The target is a yippee-like protein from Pentapetalae, a large group of flowering plants. Its binding site is made largely of loops, where exposed hydrophobic side chains lie among positively charged ones.

Target sequence: MDELVGPRLYSCYKCRNNVSLHDDIISKAFQGRHGRAFLFTHVMNIVVGAKEDRTLMTGLHTVADVLCGDCNEVLGWKYERAYEPTQKYKEGKFILEKSKIVKENW

Starting design, a 63-residue minibinder: PPPYYYYDDLIEVALYLIRYYRRRGGSDRDVLKAFVEIMGIDDDDDDDREVKREMKRFIRRNQ

Co-folded model of the target and the binder:
Amino acid sequence: MDELVGPRLYSCYKCRNNVSLHDDIISKAFQGRHGRAFLFTHVMNIVVGAKEDRTLMTGLHTVADVLCGDCNEVLGWKYERAYEPTQKYKEGKFILEKSKIVKENW
Amino acid sequence: PPPYYYYDDLIEVALYLIRYYRRRGGSDRDVLKAFVEIMGIDDDDDDDREVKREMKRFIRRNQ
């Protein structure tokens, strides 16, 4: 029995555009405005919005919205800069909110 | 409207709870129970079960 095995994907909850791979999750122990959030090394098919400074529980960061490339739904944020040395590991990494993504090809 | 800051790393919530309960003679079980309640951990959700397991290990290591 032949079966194509592709990667486990996440897609935009609104339009089903593929936006990330399950295997690119760094950590599930994150929280955003709308609940659980996952930290990813890479995402796809998204647009990064304007940079904004935000004070998070872990200190000052520069972040930008991450929007679905097809429908412009805000899915999470990108860490553009972390001002605390202990938080630098987040720079260039992406948060997608769990409520904004759905499993695809699982 | 949302506050000026976002939660992000849940380890910091766990660290706060560890310090809170240790000052009061609380157990690792008390810490985990509080974490589950505050964060609304859903035991029927696979992702939340992973988070809970990782927090339980983290709490145990930080005795």

The binder's opening loop and first helix lie against target A29, F30, Q31 and M57, while acidic residues in and just before its third helix face target K28, R36 and K98. All structures and outcomes here are computed rather than measured, so real binding may differ. Each mutant is made from the running best and compared with it.

What does I41→H do to the starting design?

Result: Predicted affinity is about unchanged, and the mutation is not kept. Binder I41, in a loop, only grazes target R36, and histidine finds no lasting partner. A salt bridge to target K98 shifts from binder D47 to D48, and binder E50 loses its bridge to target K28, at no evident net cost.

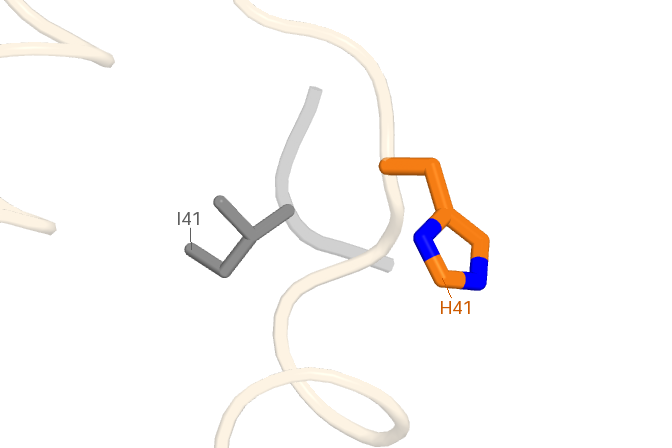
I41→H, with the old binder laid onto the new pose, the old side chain gray and the new orange; target residues, blue in other close-ups, are too distant to draw. Throughout, dashed lines are the polar contacts of just the one model drawn; the text follows the consensus of the predictions, so the two can differ.

How does Y7→H fare in the opening loop?

Result: It is predicted to be harmless but no help, so tyrosine stays. Binder Y7 rests against target Q31 and M57, whereas histidine touches target G32, and binder V13 also leaves M57. These particular contacts seem replaceable.

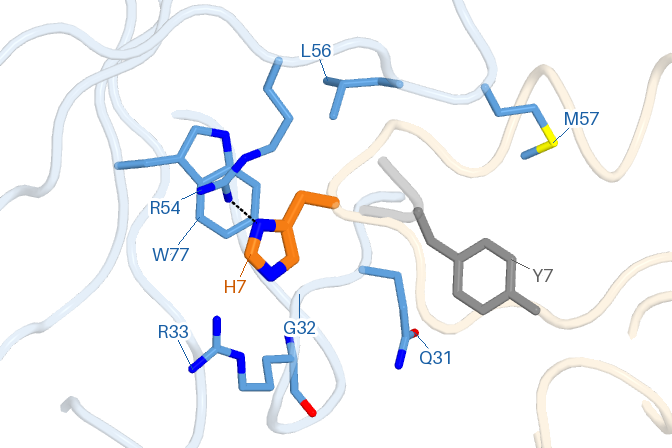
Y7→H beside target Q31, G32 and M57.

What follows from D47→S in the third helix?

Result: The mutant is expected to be a weaker binder and is dropped. Binder D47 lies against target F38 and forms salt bridges with target K28 and K98. With serine, the binder cannot be placed reliably, probably because a small neutral side chain cannot balance those lysines.

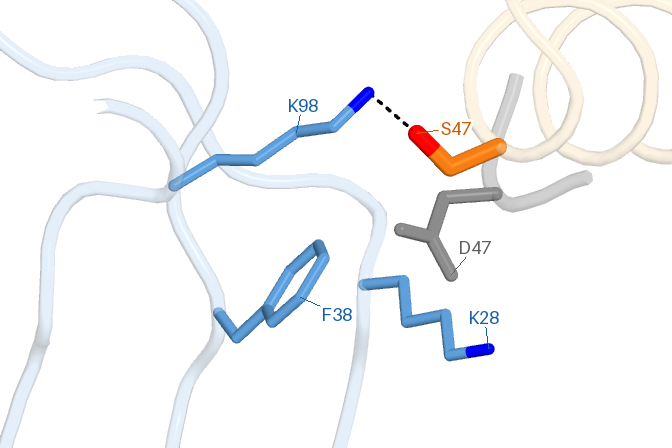
D47→S with target K28, F38 and K98.

What happens with M39→V in the second helix?

Result: Predicted affinity increases greatly, and this mutant becomes the running best. Methionine and valine both make a backbone hydrogen bond to target R36, so the contacts do not explain the gain. The compact, branched side chain may help the binder's own packing.

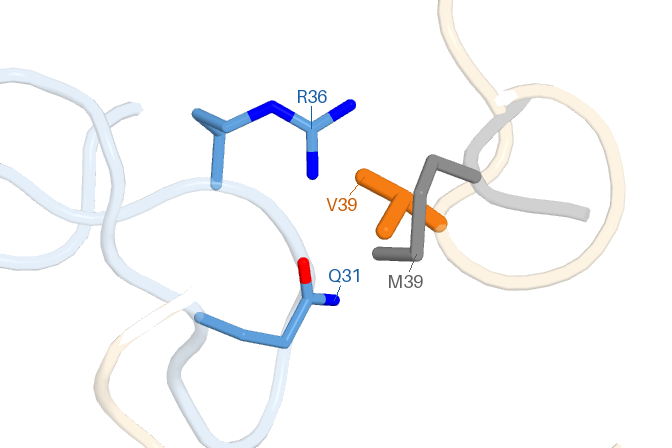
M39→V near target Q31 and R36.

What does V39→Q do at the same position?

Result: It is far inferior by the score, and valine stays. The backbone bond to target R36 survives, and binder E54 gains a hydrogen bond to target S27. However, binder Y4 stops packing against target R33, and binder Y6 loses its backbone pairing with target M57. A polar residue here may shift how the opening loop sits.

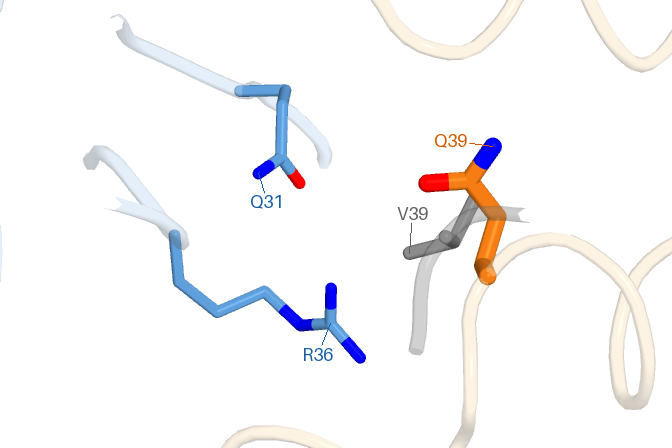
V39→Q near target Q31 and R36.

How does the third helix respond to V51→G?

Result: The mutant is much less likely to bind, by the model, and is discarded. Binder V51 nestles against target K28 and A29, and with glycine no dependable complex emerges. Glycine removes the contacting side chain and may also loosen the helix.

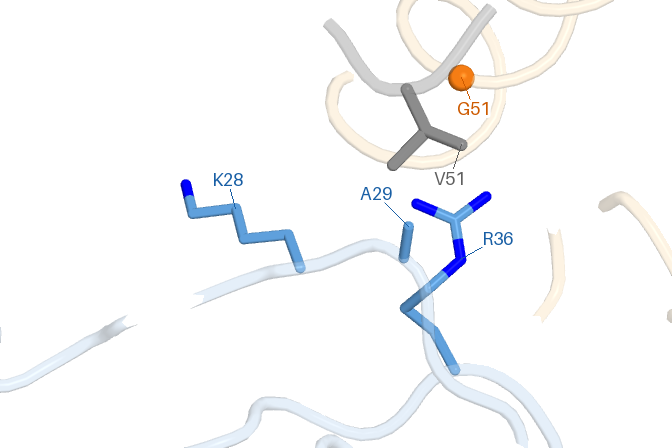
V51→G with target K28, A29 and R36.

What comes of combining Y6→I/V39→E/V51→F?

Result: Predicted affinity decreases sharply, and none of the three is kept. In the running best, binder Y6 and V39 make backbone bonds to target M57 and R36 respectively, and binder V51 touches target K28 and A29. The mutant's placement is uncertain, and no single mutation can be blamed.

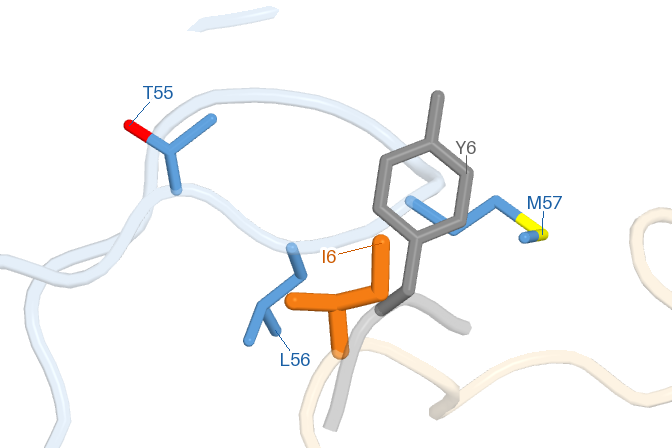
Y6→I beside target T55, L56 and M57.

What is the effect of D9→W, just before the first helix?

Result: It is predicted to be very harmful, so aspartate remains. Binder D9 leans on target F30 and hydrogen bonds to target Y89. Tryptophan yields no trustworthy arrangement, perhaps because its large ring cannot fit where a short polar group sits.

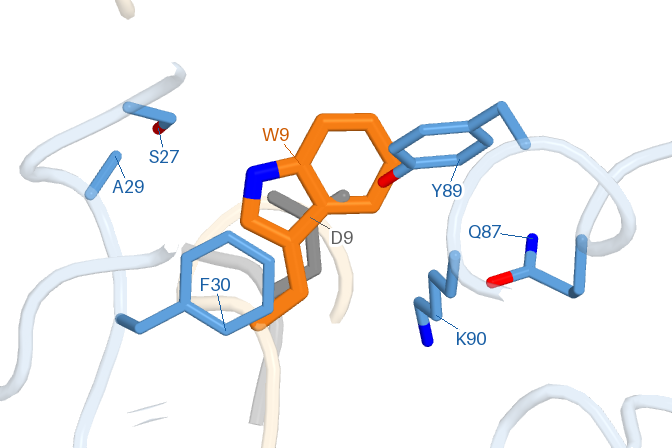
D9→W among target F30, Q87, Y89 and K90.

How does L10→W fare at the start of the first helix?

Result: This mutant is expected to be a much weaker binder and is set aside. Binder L10 pairs its backbone with target A29 and packs against target A29 and F30. Tryptophan keeps the A29 contacts but trades F30 for target Q31 and R36, suggesting that a fit against the phenyl ring matters more than added bulk.

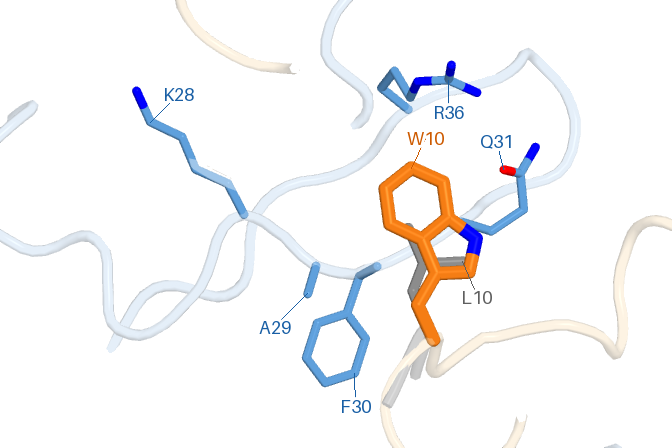
L10→W with target A29, F30, Q31 and R36.

What do G40→K/I41→D/D48→Q do together?

Result: The combination is inferior by the score and is not carried forward. In the binder's loop, K40 meets target Q31 and G35 in place of glycine's backbone bond to target R36, while D41 has no stable partner. Binder Q48 touches and hydrogen bonds to R36 where aspartate makes a salt bridge.

Binder Y16 and I38 gain contacts, but binder Y7 leaves target Q31 and binder D47 leaves target K98. The lost charge pairs may explain the decline, though the mutations' effects cannot be separated.

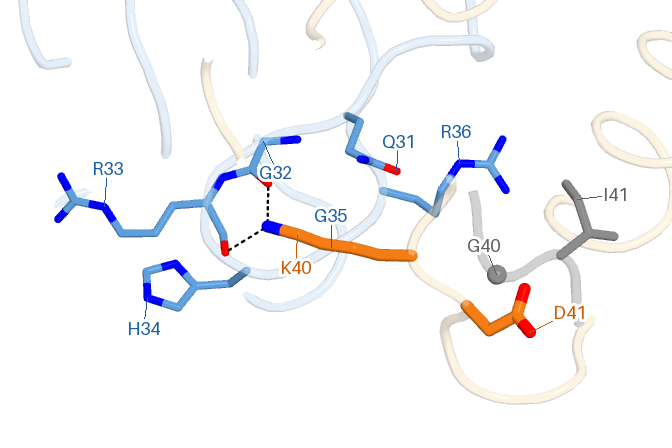
G40→K/I41→D beside target Q31, G35 and R36.

What happens with D8→L in the opening loop?

Result: Predicted affinity decreases steeply, and aspartate is retained. Binder D8 sits against target F30 and L56, hydrogen bonds to target T58 and Y79, and forms a salt bridge with target K90. Leucine keeps the backbone pairing with target Q31 and touches target M57, but makes none of those side-chain bonds. Binder Y7 turns toward target R54 and W77, and binder Y6 loses its backbone pairing. The carboxylate appears to anchor this loop.

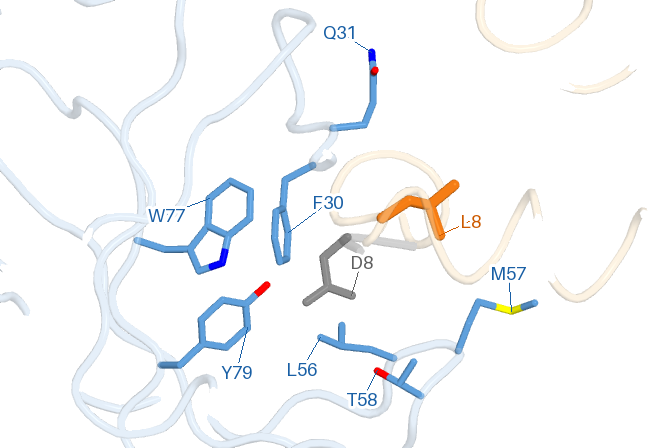
D8→L among target F30, Q31, M57, T58 and Y79.

How does the first helix take E12→L?

Result: The mutant is far less likely to bind, by the model, and is dropped. Binder E12 touches target T58 and hydrogen bonds to target Q87. Leucine lies against target M57 and T58 but cannot make that bond, and binder Y6 loses its backbone pairing with M57. The added hydrophobic contact apparently does not repay these losses.

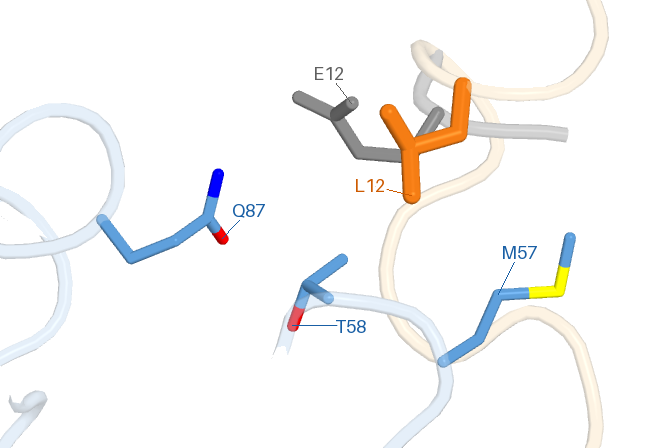
E12→L with target M57, T58 and Q87.

What does L10→R change?

Result: It is predicted to be highly harmful, and leucine stays. The binder no longer has a reliable position on the target. Arginine probably suits leucine's nonpolar seat on target A29 and F30 poorly, and it brings positive charge near target K28 and R36.

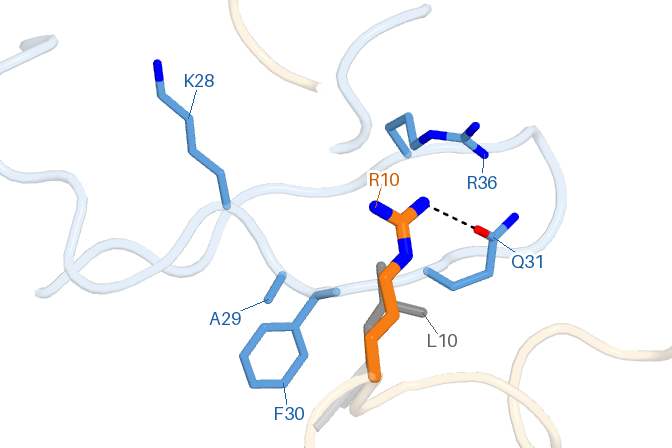
L10→R with target K28, A29, F30 and R36.

What is the outcome of D9→L?

Result: A weaker binder is expected, so the running best stands. Leucine preserves the contact with target F30 but loses the hydrogen bond to target Y89. Binder Y4 and Y7 gain backbone bonds to target Q31, while Y7 stops packing there and binder V51 leaves target A29. Covering F30 alone seems insufficient at this position.

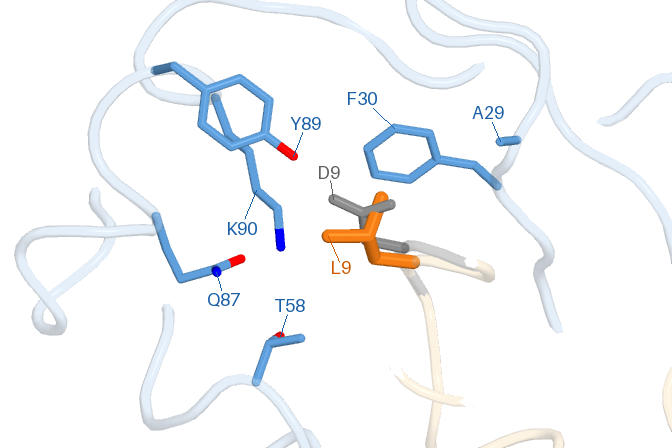
D9→L near target A29, F30 and Y89.

What happens when Y5→D/L10→K/V51→F are made at once?

Result: The mutant is far inferior by the score, and all three mutations are left behind. In the running best, binder Y5 only skims target T55 and L56, binder L10 sits against target A29 and F30, and binder V51 rests on target K28 and A29. After the changes, the model cannot settle on a placement. Lysine at 10 may be a poor fit for the same reasons as arginine, but its share cannot be separated from those of the other two.

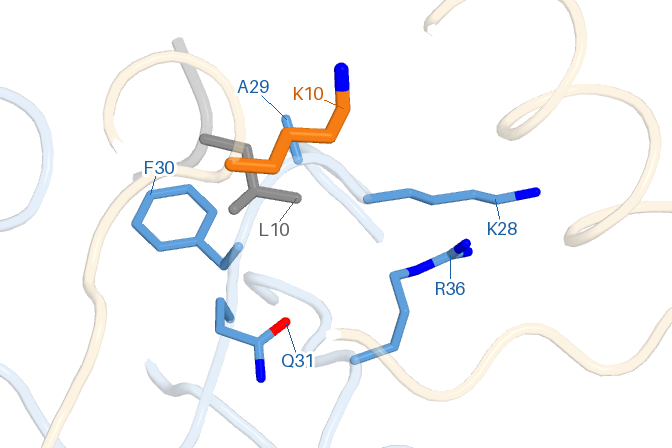
L10→K with target K28, A29, F30 and R36.

How do Y4→I/D9→N/E12→A perform as a set?

Result: Predicted affinity decreases, and the set is rejected. Binder I4 lacks tyrosine's contacts with target G32 and R33. Binder N9 keeps aspartate's contacts with target F30 and Y89, while binder A12 touches target M57 instead of T58 and Q87. Binder D8 also loses its hydrogen bond to target Y79. Any of these losses, or the reduced negative charge, could contribute.

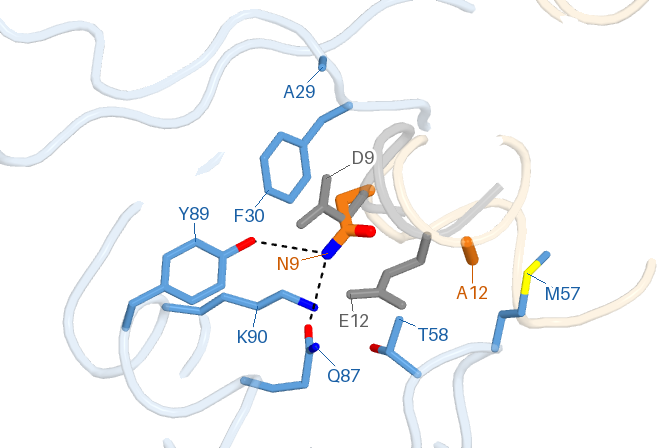
D9→N/E12→A with target F30, M57, T58, Q87 and Y89.

What does Y7→I do in the opening loop?

Result: The mutant is superior by the score and becomes the running best, carrying V39 with it. Isoleucine keeps tyrosine's contact with target M57 and replaces packing against target Q31 with a backbone hydrogen bond. Binder Y4 stops packing against target R33, and binder D8 loses its bond to target T58. Since histidine here loses M57 and brings no gain, a smaller side chain that stays hydrophobic may seat the loop better.

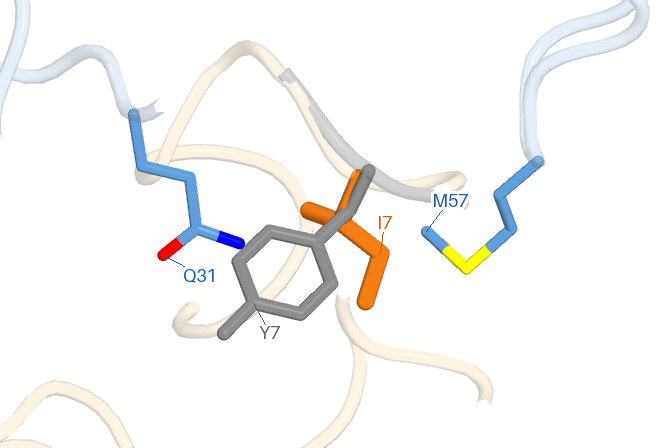
Y7→I beside target Q31 and M57.

What follows from Y4→L/Y5→K/I41→M?

Result: Together they are predicted to be helpful, and all three join the running best. Before and after, binder position 4 only brushes target Q31, position 5 has no lasting partner, and position 41 skims target R36. Binder P2 gains contact with target M57 as binder Y6 leaves target L56. The contacts offer no clear explanation, and none of these loop mutations can be credited alone.

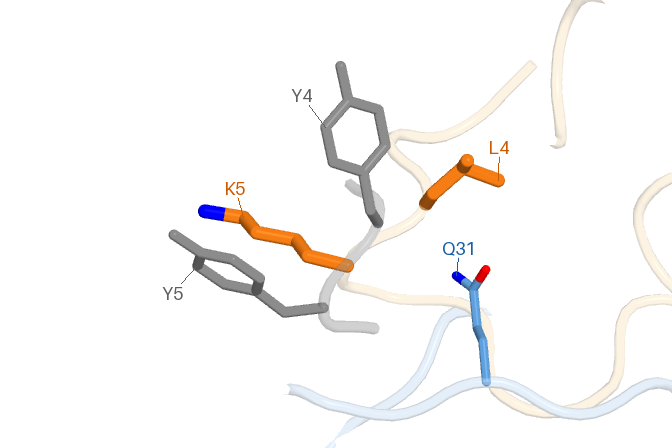
Y4→L/Y5→K near target Q31.

How does I18→M fare in the first helix?

Result: The mutant is about as likely to bind, by the model, and is not adopted. Neither side chain holds a contact with the target. Elsewhere, binder L4 replaces P2 against target M57, binder Y6 and D8 regain target L56 and T58 respectively, and binder L10 leaves target Q31. These shifts seem to matter little overall.

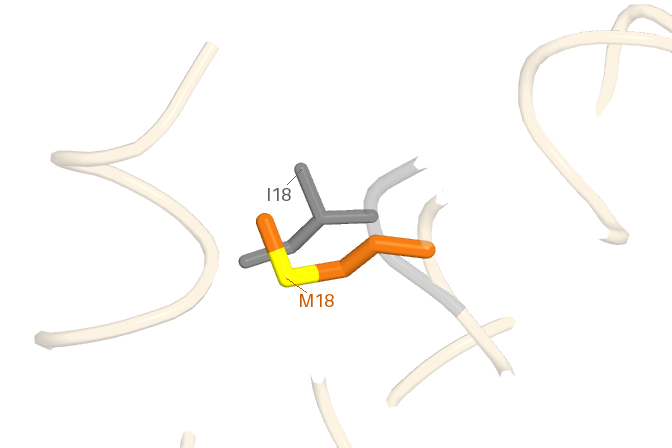
I18→M, with no target residue near enough to draw.

The best design overall carries Y4→L/Y5→K/Y7→I/M39→V/I41→M. It is expected to be a much stronger binder than the starting design, and its interface is predicted with confidence.

Final sequence: PPPLKYIDDLIEVALYLIRYYRRRGGSDRDVLKAFVEIVGMDDDDDDDREVKREMKRFIRRNQ

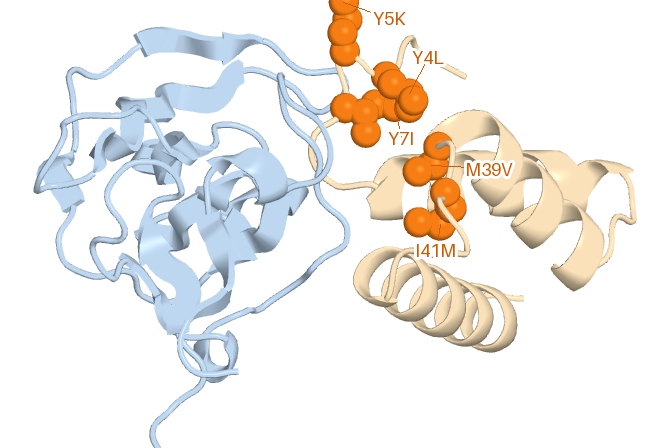
The whole final complex, with the target pale blue, the binder pale orange and the side chains that differ from the start as orange spheres.

Against this target, the predictions favor a loop and helix held by backbone pairing, from binder Y6, D8 and L10 to target M57, Q31 and A29 respectively. They favor aspartate at binder position 8 for target Y79 and K90, a short hydrogen-bonding side chain at 9 for target Y89, leucine at 10 against target F30, and glutamate over leucine at 12. In the other patch, acidic binder residues 45, 47, 48 and 50 meet target K28, R36 and K98, with binder V51 resting on target K28 and A29.

The gains traceable to single mutations come from branched hydrophobic residues in the binder, valine at 39 and isoleucine at 7, while peripheral positions 4, 5, 18 and 41 tolerate some change. The predictions argue against making binder positions 8, 9 or 12 hydrophobic, putting a bulky or positive residue at 10, using glutamine at 39, removing the charge at 47, or stripping the side chain from 51.